Shaping a minibinder for an ABC transporter ATPase

The target is an ABC transporter ATPase from Bacteroidota, possibly a single domain of it.

Target sequence: MDYKPLFADLNDASDVWVYVSTEPLSDDQSQALLRSLATFSEGWSSHGRAVHAGYQIIDSQILILGAWIDGGDISGCGIDKSLHLIDGFAATHGFSWLDALSVVYRNTSNQLKVVSRPAFRQLVRNQTVTAETIVLDPTLRVLSDIRAGMLEKPASESWHSMVFQIPQLTAI

Starting binder: GKKTKKQLEKEQKEILELIEKAKQEVASKIKTAEEIYRLLKKKGIKDKDVINSVDNLVEPLQIELFRLFVFEPNVNNYYRKQ

Structure prediction before any mutation:
């Protein structure tokens, strides 16, 4: 996925939040989520200033929300409301967002897989996951990092390689 | 009083250096634990209690290291907004 054009109208310094559902969303779930985000973003303000927002669903499973405010910072209260809306949306529409300690990677068919840490550790040990496996980093917080391609990268270039001791690519 | 840009950059650098030190310490322990796992496998040791001991050692270390990797961007984000 090329993320360089993501939210083209937003400043590089925009705040971002990355959410991953544990399973792909249905078309109905995706449409309901997009409507809720559109309604929320139209009413979103911080300290009396309108927040400029973008949102996108990728592969029916990755939600990226970006936000920018001219001359200011998004207040903690506004951030809390947006996080509450997104968290509550899953409960209302019958799906779950990724647990913070779960791991997301792409299999050989390019499908997103969400697994527990113990399960991912076994995938590394049995060589299903390698240095070349594409992993996701949902901990990113700024749009410039996502545009630079840091959301999805080979495990060798991610914290996953150090945490799970994924063998580095051989120079031979 | 309000901190200067130079003071904030020094603060951030000091915090990140300690976070990096912590990452290396935890990563070293994980590396050794995985070496133990590989040795057990090489020796054909399949005893559940022995294998579980390695996994029980590794699991909290992996969580700790992941949290340190989250700590770094949170620090960077805080200073970006100062």
């Amino acid at each position: 996925m090329d993320y360089k054009p993501l939210f083209a109208d937003l400043n590089d310094a925009s705040d971002v939040w990355v959410y991953v559902s544990t399973e792909p969303l249905s078309d109905d779930q995706s449409q309901a989520l997009l409507r809720s985000l559109a309604t929320f973003s139209e009413g979103w303000s911080s300290h009396g200033r309108a927040v400029h927002a973008g949102y996108q669903i990728i592969d029916s499973q990755i939600l990226i929300l970006g936000a920018w405010i001219d001359g200011g910072d998004i207040s903690g209260c506004g951030i809390d409301k947006s996080l509450h809306l997104i968290d509550g949306f899953a409960a209302t529409h019958g799906f779950s967002w990724l647990d913070a300690l779960s791991v997301v990677y792409r299999n050989t068919s390019n499908q997103l897989k969400v697994v527990s840490r113990p399960a991912f550790r076994q995938l590394v040990r049995n060589q299903t996951v390698t240095a070349e496996t594409i992993v996701l980093d949902p901990t990113l917080r700024v749009l410039s990092d996502i545009r630079a391609g840091m959301l999805e990268k080979p495990a060798s270039e991610s914290w996953h390689s150090m945490v799970f001791q994924i063998p580095q690519l051989t120079a031979i | 009083g309000k901190k200067t840009k130079k003071q904030l950059e020094k603060e951030q650098k000091e915090i990140l250096e300690l976070i990096e030190k912590a990452k290396q310490e935890v990563a070293s322990k994980i590396k050794t634990a995985e070496e133990i796992y590989r040795l057990l496998k090489k020796k054909g040791i399949k005893d559940k209690d022995v294998i579980n001991s390695v996994d029980n050692l590794v699991e909290p270390l992996q969580i700790e290291l992941f949290r340190l990797f989250v700590f770094e961007p949170n620090v960077n984000n805080y200073y970006r907004k100062q």

Every structure and affinity change here is a computed prediction, with no experiment behind it.

What happens when the binder's second helix takes D55E, E59D and Q62E together? Predicted affinity rises, and this variant becomes the working design. Glu55 keeps the salt bridges to the target's Arg121 and Arg125 and adds a hydrogen bond to Gln122. Asp59 still pairs with Arg117 and Arg121, trading contact with Pro118 for a backbone hydrogen bond to Arg117. Glu62 gives up the glutamine's hydrogen bonds to Arg121 and the Val163 backbone, but forms salt bridges to Arg117 and Arg121 while still resting against Val163 and Phe164. Extra negative charge plausibly suits this arginine cluster, though the three mutations share the credit.

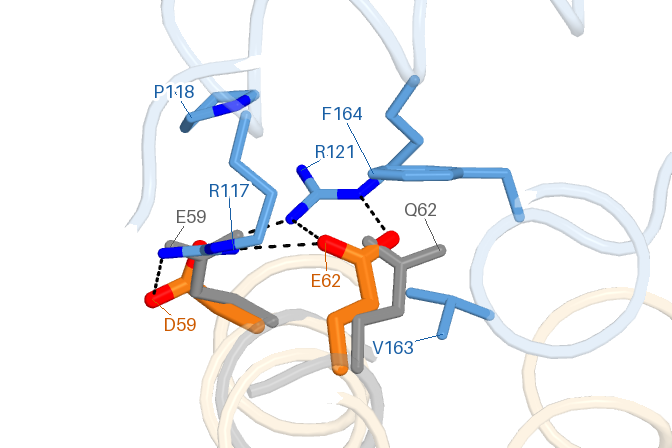
Q62E and E59D, with old side chains in gray, new ones in orange, and target residues including Arg117 and Arg121 in blue. Here and below, any dashes link polar atoms that lie close in one sampled model; the discussion ignores those that don't recur across predictions.

How does the first helix respond to I30G? Predicted affinity falls sharply. The binder's Ile30 lies against the target's Gln165, and with glycine there the complex can no longer be modelled reliably. Glycine removes the side chain and loosens a helix, and either effect could be responsible.

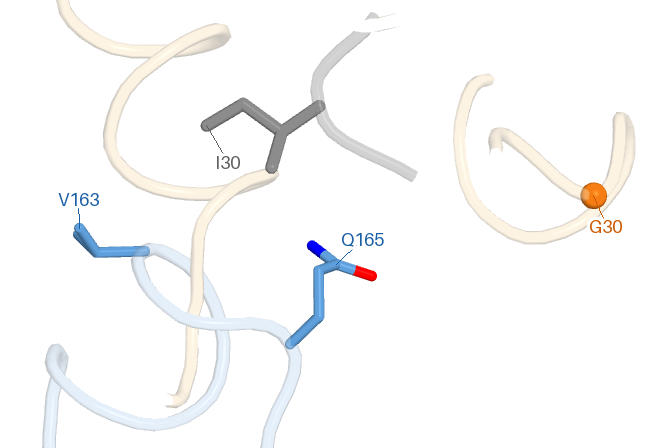
I30G near the target's Val163 and Gln165, with the variant overlaid on the earlier pose.

What about E62S, I63R and R80V, all in the second helix? The result is a large fall in predicted affinity, and the binder sits differently. Ser62 touches the target's Trp159 but has lost both salt bridges. Arg63 leaves Leu101 and Arg117 to hydrogen bond with the Thr139 backbone, which brings it close to the like charge of Arg141. Val80 finds no lasting partner, where arginine reached Ala13, Asp15 and Val142. Poorer charge matching is a reasonable explanation.

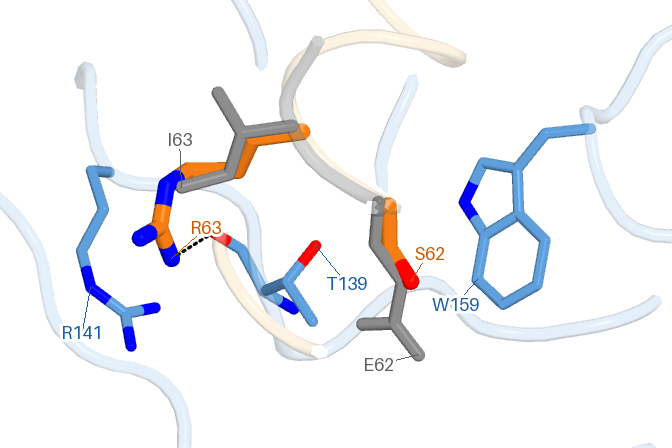
E62S and I63R near the target's Thr139, Arg141 and Trp159, with the old binder overlaid on the new pose.

Where do Y37D, E62W and L65W take the design? Predicted affinity drops steeply, and no dependable binding arrangement emerges. In the working design, Tyr37 leans on the target's Arg125, Glu62 pairs with arginines, and Leu65 fits against Met162 and Val163. Two tryptophans a helical turn apart may crowd the interface, but their effect cannot be separated from the loss of the tyrosine.

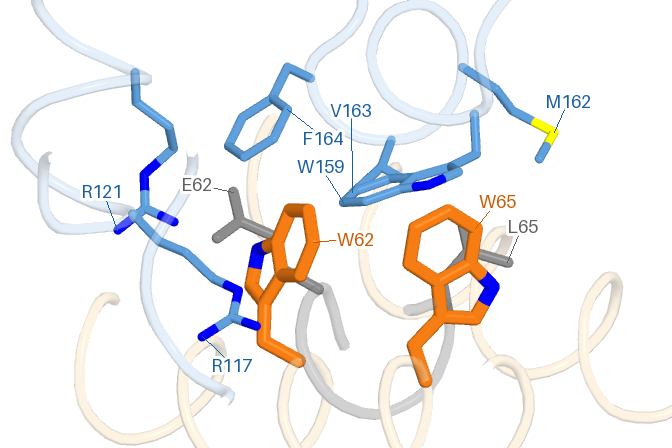
E62W and L65W beside the target's Arg117, Arg121, Met162 and Val163.

What does F66K do on its own? It lowers predicted affinity. The binder's Phe66 nestles among the target's Ala100, Leu101, Thr139 and Trp159. Lysine keeps the Trp159 contact and hydrogen bonds to the Ala100 backbone, but leaves Leu101 and Thr139, while the binder's Asp59 loses its backbone hydrogen bond. A flexible, charged chain seems a poor substitute for a ring on this largely nonpolar patch.

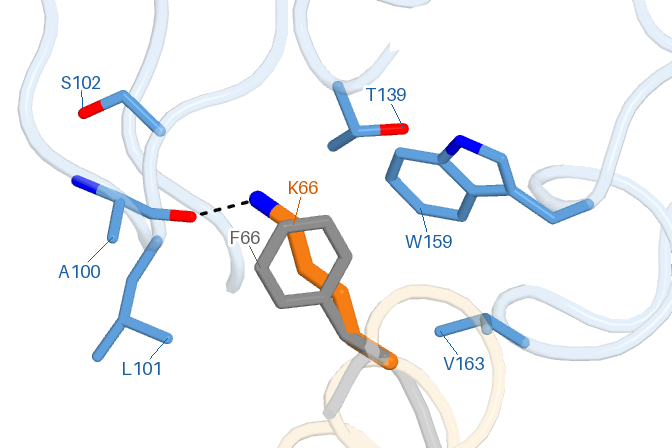
F66K among the target's Ala100, Leu101, Thr139 and Trp159.

How do K23E, E34N and E55I fare together? Predicted affinity falls a long way, leaving no trustworthy model of the complex. Beforehand, the binder's Lys23 only grazes the target's Met162, while Glu34 and Glu55 both pair with Arg125. Removing both acids, along with Glu55's links to Arg121 and Gln122, may leave that edge poorly anchored.

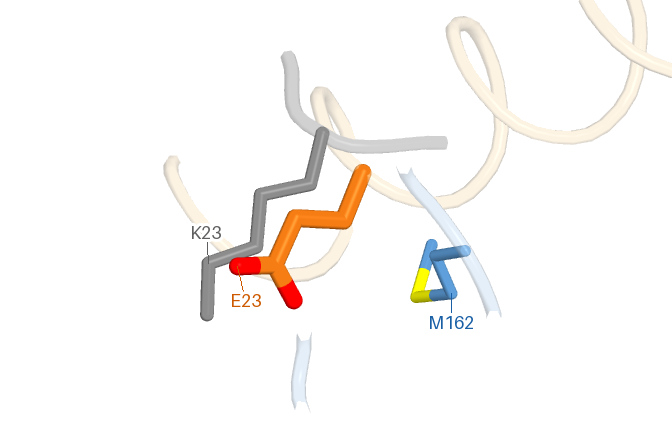
K23E near the target's Met162, with the variant overlaid on the earlier pose.

And E34N alone? Predicted affinity holds about steady, so the working design stays. Asn34 loses the salt bridge to the target's Arg125 but keeps touching Gln165. That bridge appears dispensable, perhaps because the binder's Glu55 still serves Arg125. The previous fall therefore probably involves the other two mutations, alone or combined with this one.

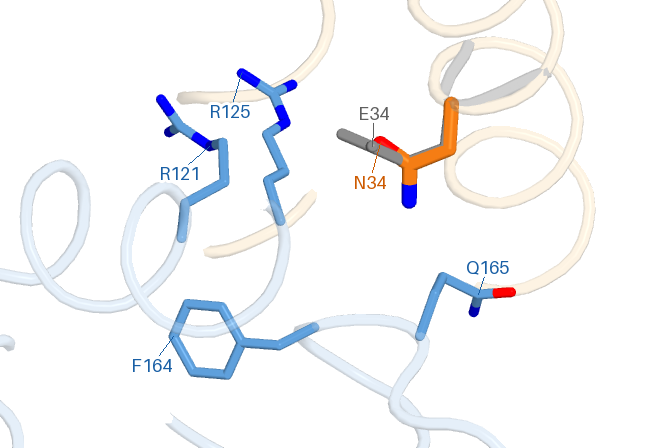
E34N near the target's Arg125 and Gln165.

What follows from E34I, Y37P and F66Y? Predicted affinity is much lower. Ile34 retains the target's Gln165 but cannot make a salt bridge, and Pro37 loses the tyrosine's contact with Arg125. Tyr66 keeps most of the phenylalanine's neighbors and hydrogen bonds to the Ala100 backbone, but loses Thr139. The binder's Glu55, Val58 and Asp59 also shed contacts. A proline distorting the first helix is a plausible cause, though this variant cannot single it out.

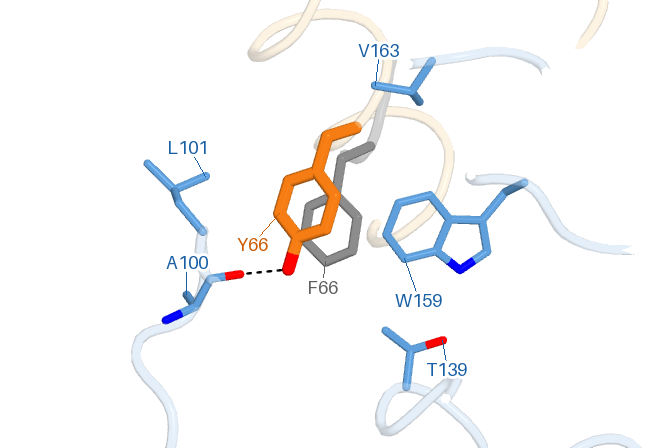
F66Y among the target's Ala100, Leu101, Thr139 and Trp159.

What is the effect of E55A, I63P and N74F in the second helix? Predicted affinity goes down. Ala55 forfeits the glutamate's links to the target's Arg121, Gln122 and Arg125. Pro63 still touches Leu101 and Arg117, but may strain the helix, and the binder's Asp59 and Phe66 both lose some of their hold. Phe74 settles against Arg141, which asparagine only brushed, yet any benefit appears outweighed.

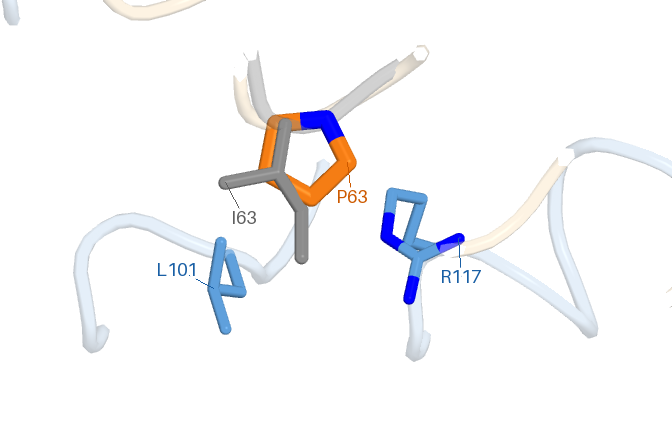
I63P beside the target's Leu101 and Arg117.

How does the interface take A27I, E62L and N77Y? There is a large drop in predicted affinity. Ile27 and Tyr77 make fuller contact with the target's Met162 and Arg141, respectively. Leu62, however, lies against Arg117 and Arg121 with no charge to offer them, and the binder's Leu65 slips off Met162. The added packing seems not to repay the lost salt bridges.

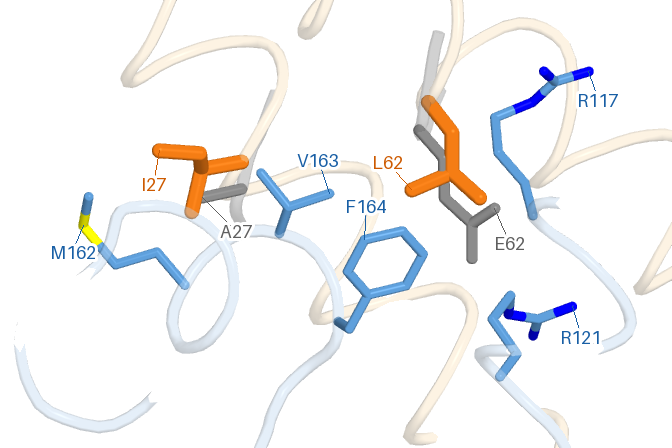
E62L and A27I near the target's Arg117, Arg121, Met162 and Phe164.

What comes of E34D, L65Y and F69W? Predicted affinity plunges, and the binder's placement becomes uncertain. Its Leu65 and Phe69 had covered the target's Met162 and Val163, with Phe69 also reaching Trp159. Since position 34 can spare its salt bridge to Arg125, the two bulkier replacements are likelier culprits than the shortened acid, although neither is tested alone.

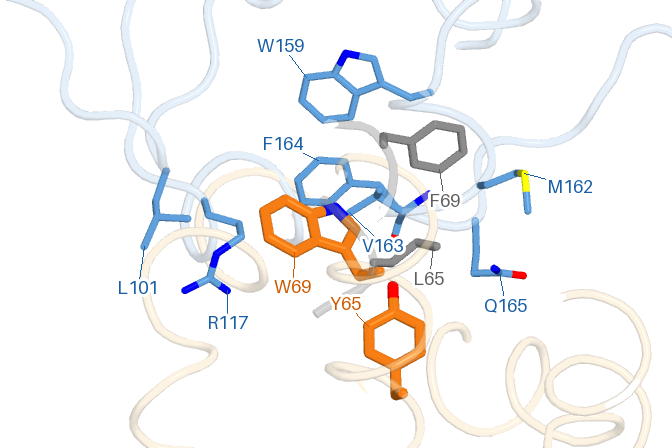
L65Y and F69W near the target's Trp159, Met162 and Val163, with the variant overlaid on the earlier pose.

Does K31S in the first helix make a difference? Predicted affinity barely moves, and the mutation is not kept. Lysine and serine alike only skim the target's Gln165, so there is apparently little to gain or lose.

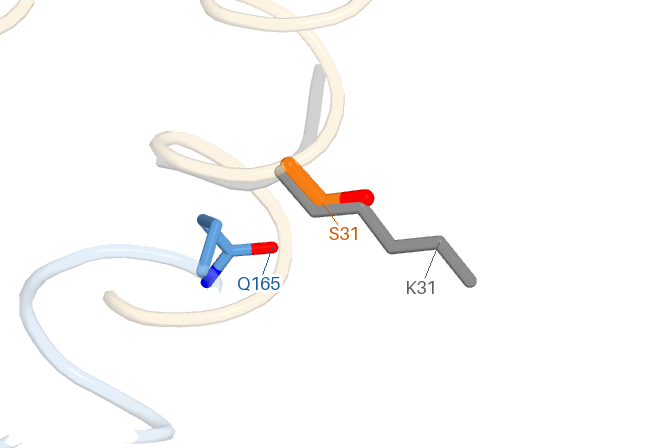
K31S beside the target's Gln165.

What about I30P, next door? Predicted affinity falls heavily. As with glycine, the isoleucine that met the target's Gln165 is gone and no convincing complex is found. Both replacements are poor helix formers, so this position may matter for the binder's fold as much as for its contact.

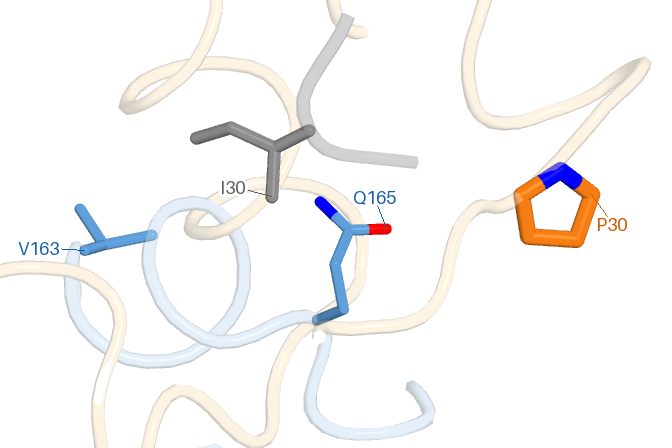
I30P near the target's Val163 and Gln165, with the variant overlaid on the earlier pose.

How does the second helix respond to P73Q? Predicted affinity rises, and the mutation joins the working design. Proline scarcely reaches the target's Thr139, whereas Gln73 hydrogen bonds to both its side chain and its backbone and rests against Leu140. The binder's Arg80 also leaves Val142 and pairs with Asp145. The gain could come from these contacts or from relieving the helix of a proline.

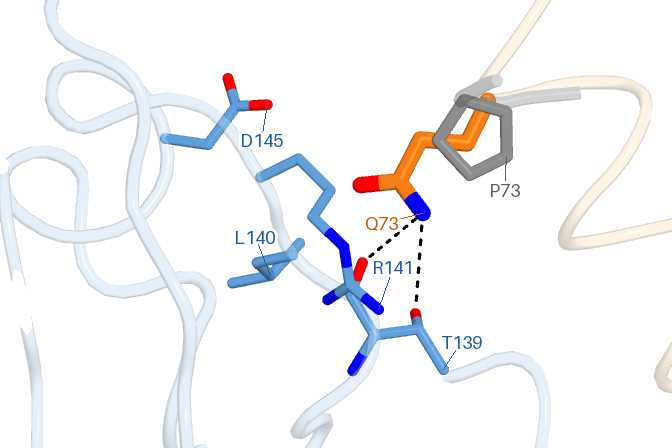
P73Q near the target's Thr139, Leu140, Arg141 and Asp145.

What happens with Q73G at the same spot? Predicted affinity is essentially unchanged, and Gln73 stays. Glycine loses the contacts with the target's Thr139 and Leu140, while the binder's Arg80 swaps Asp145 for Asp15 and the Ala13 backbone. The glutamine's hydrogen bonds do not explain the earlier gain well, then. Removing proline may be what counts, unless the shifted contacts compensate.

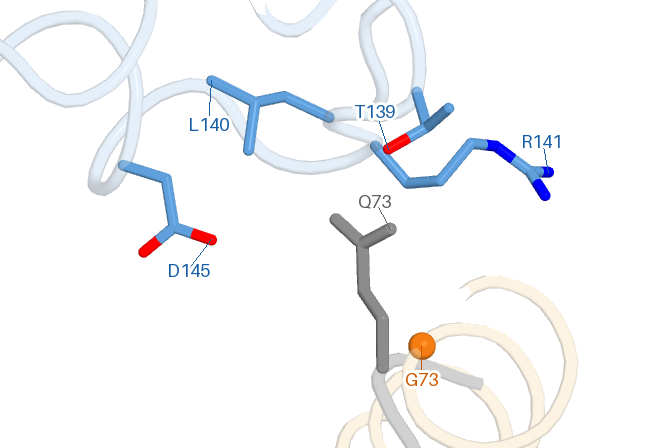
Q73G near the target's Thr139, Leu140, Arg141 and Asp145.

What do Y37R, E62D and N77K bring? Predicted affinity falls substantially, so none is carried forward. Arg37 places a positive charge beside the target's Arg125. Asp62 preserves both salt bridges but no longer reaches Val163 and Phe164, and the binder's Glu55 loses its hydrogen bond to Gln122. Lys77 gains a salt bridge to Asp15, apparently too little to offset the repulsion and lost packing.

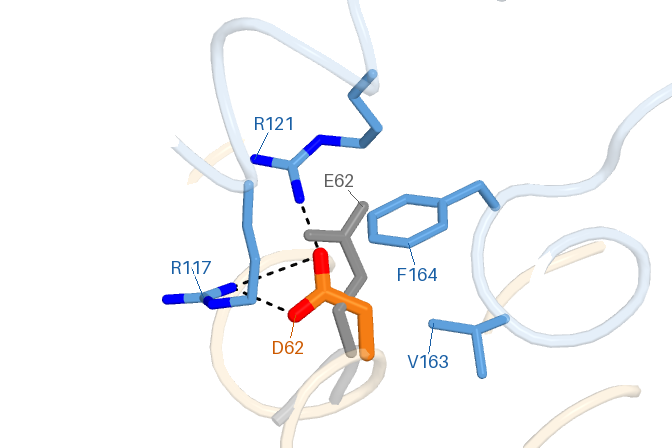
E62D among the target's Arg117, Arg121, Val163 and Phe164.

The best design overall carries D55E, E59D, Q62E and P73Q. Its interface is modelled with confidence, and its predicted affinity is far above that of the starting binder.

Final binder: GKKTKKQLEKEQKEILELIEKAKQEVASKIKTAEEIYRLLKKKGIKDKDVINSVENLVDPLEIELFRLFVFEQNVNNYYRKQ

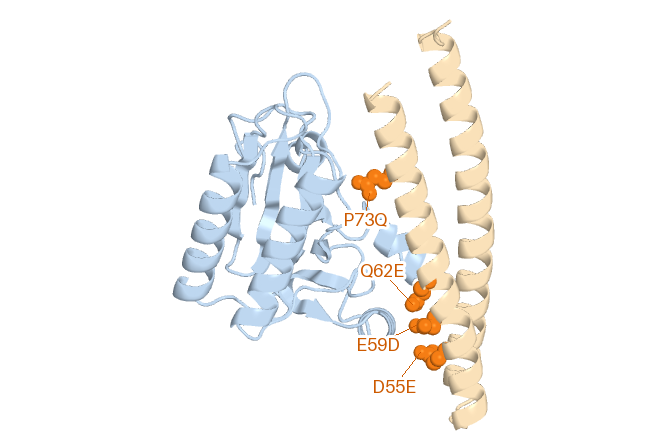
The final complex, with the target in pale blue, the binder in pale orange and the mutated side chains as orange spheres.

For this target, the predictions favor a helix that meets Arg117, Arg121 and Arg125 with acids at binder positions 55, 59 and 62. Glutamate looks well suited to 62, where it supplies both charge and the reach to touch Val163 and Phe164. Alongside, the binder's Ile63, Leu65, Phe66 and Phe69 cover the nonpolar surface formed by the target's Leu101, Trp159, Met162 and Val163. On the binder's first helix, the predictions support keeping Ile30 and, less certainly, Tyr37. Positions 31 and 34 each tolerate a small polar residue, and 73 accepts glutamine or glycine.

The predictions argue against lysine at 66, glycine or proline at 30, and proline at 73. From combined mutations, they also caution against prolines at 37 and 63, bulkier rings at 62, 65 and 69, removing the acids at 55 and 62, and placing positive charge beside the target's arginines.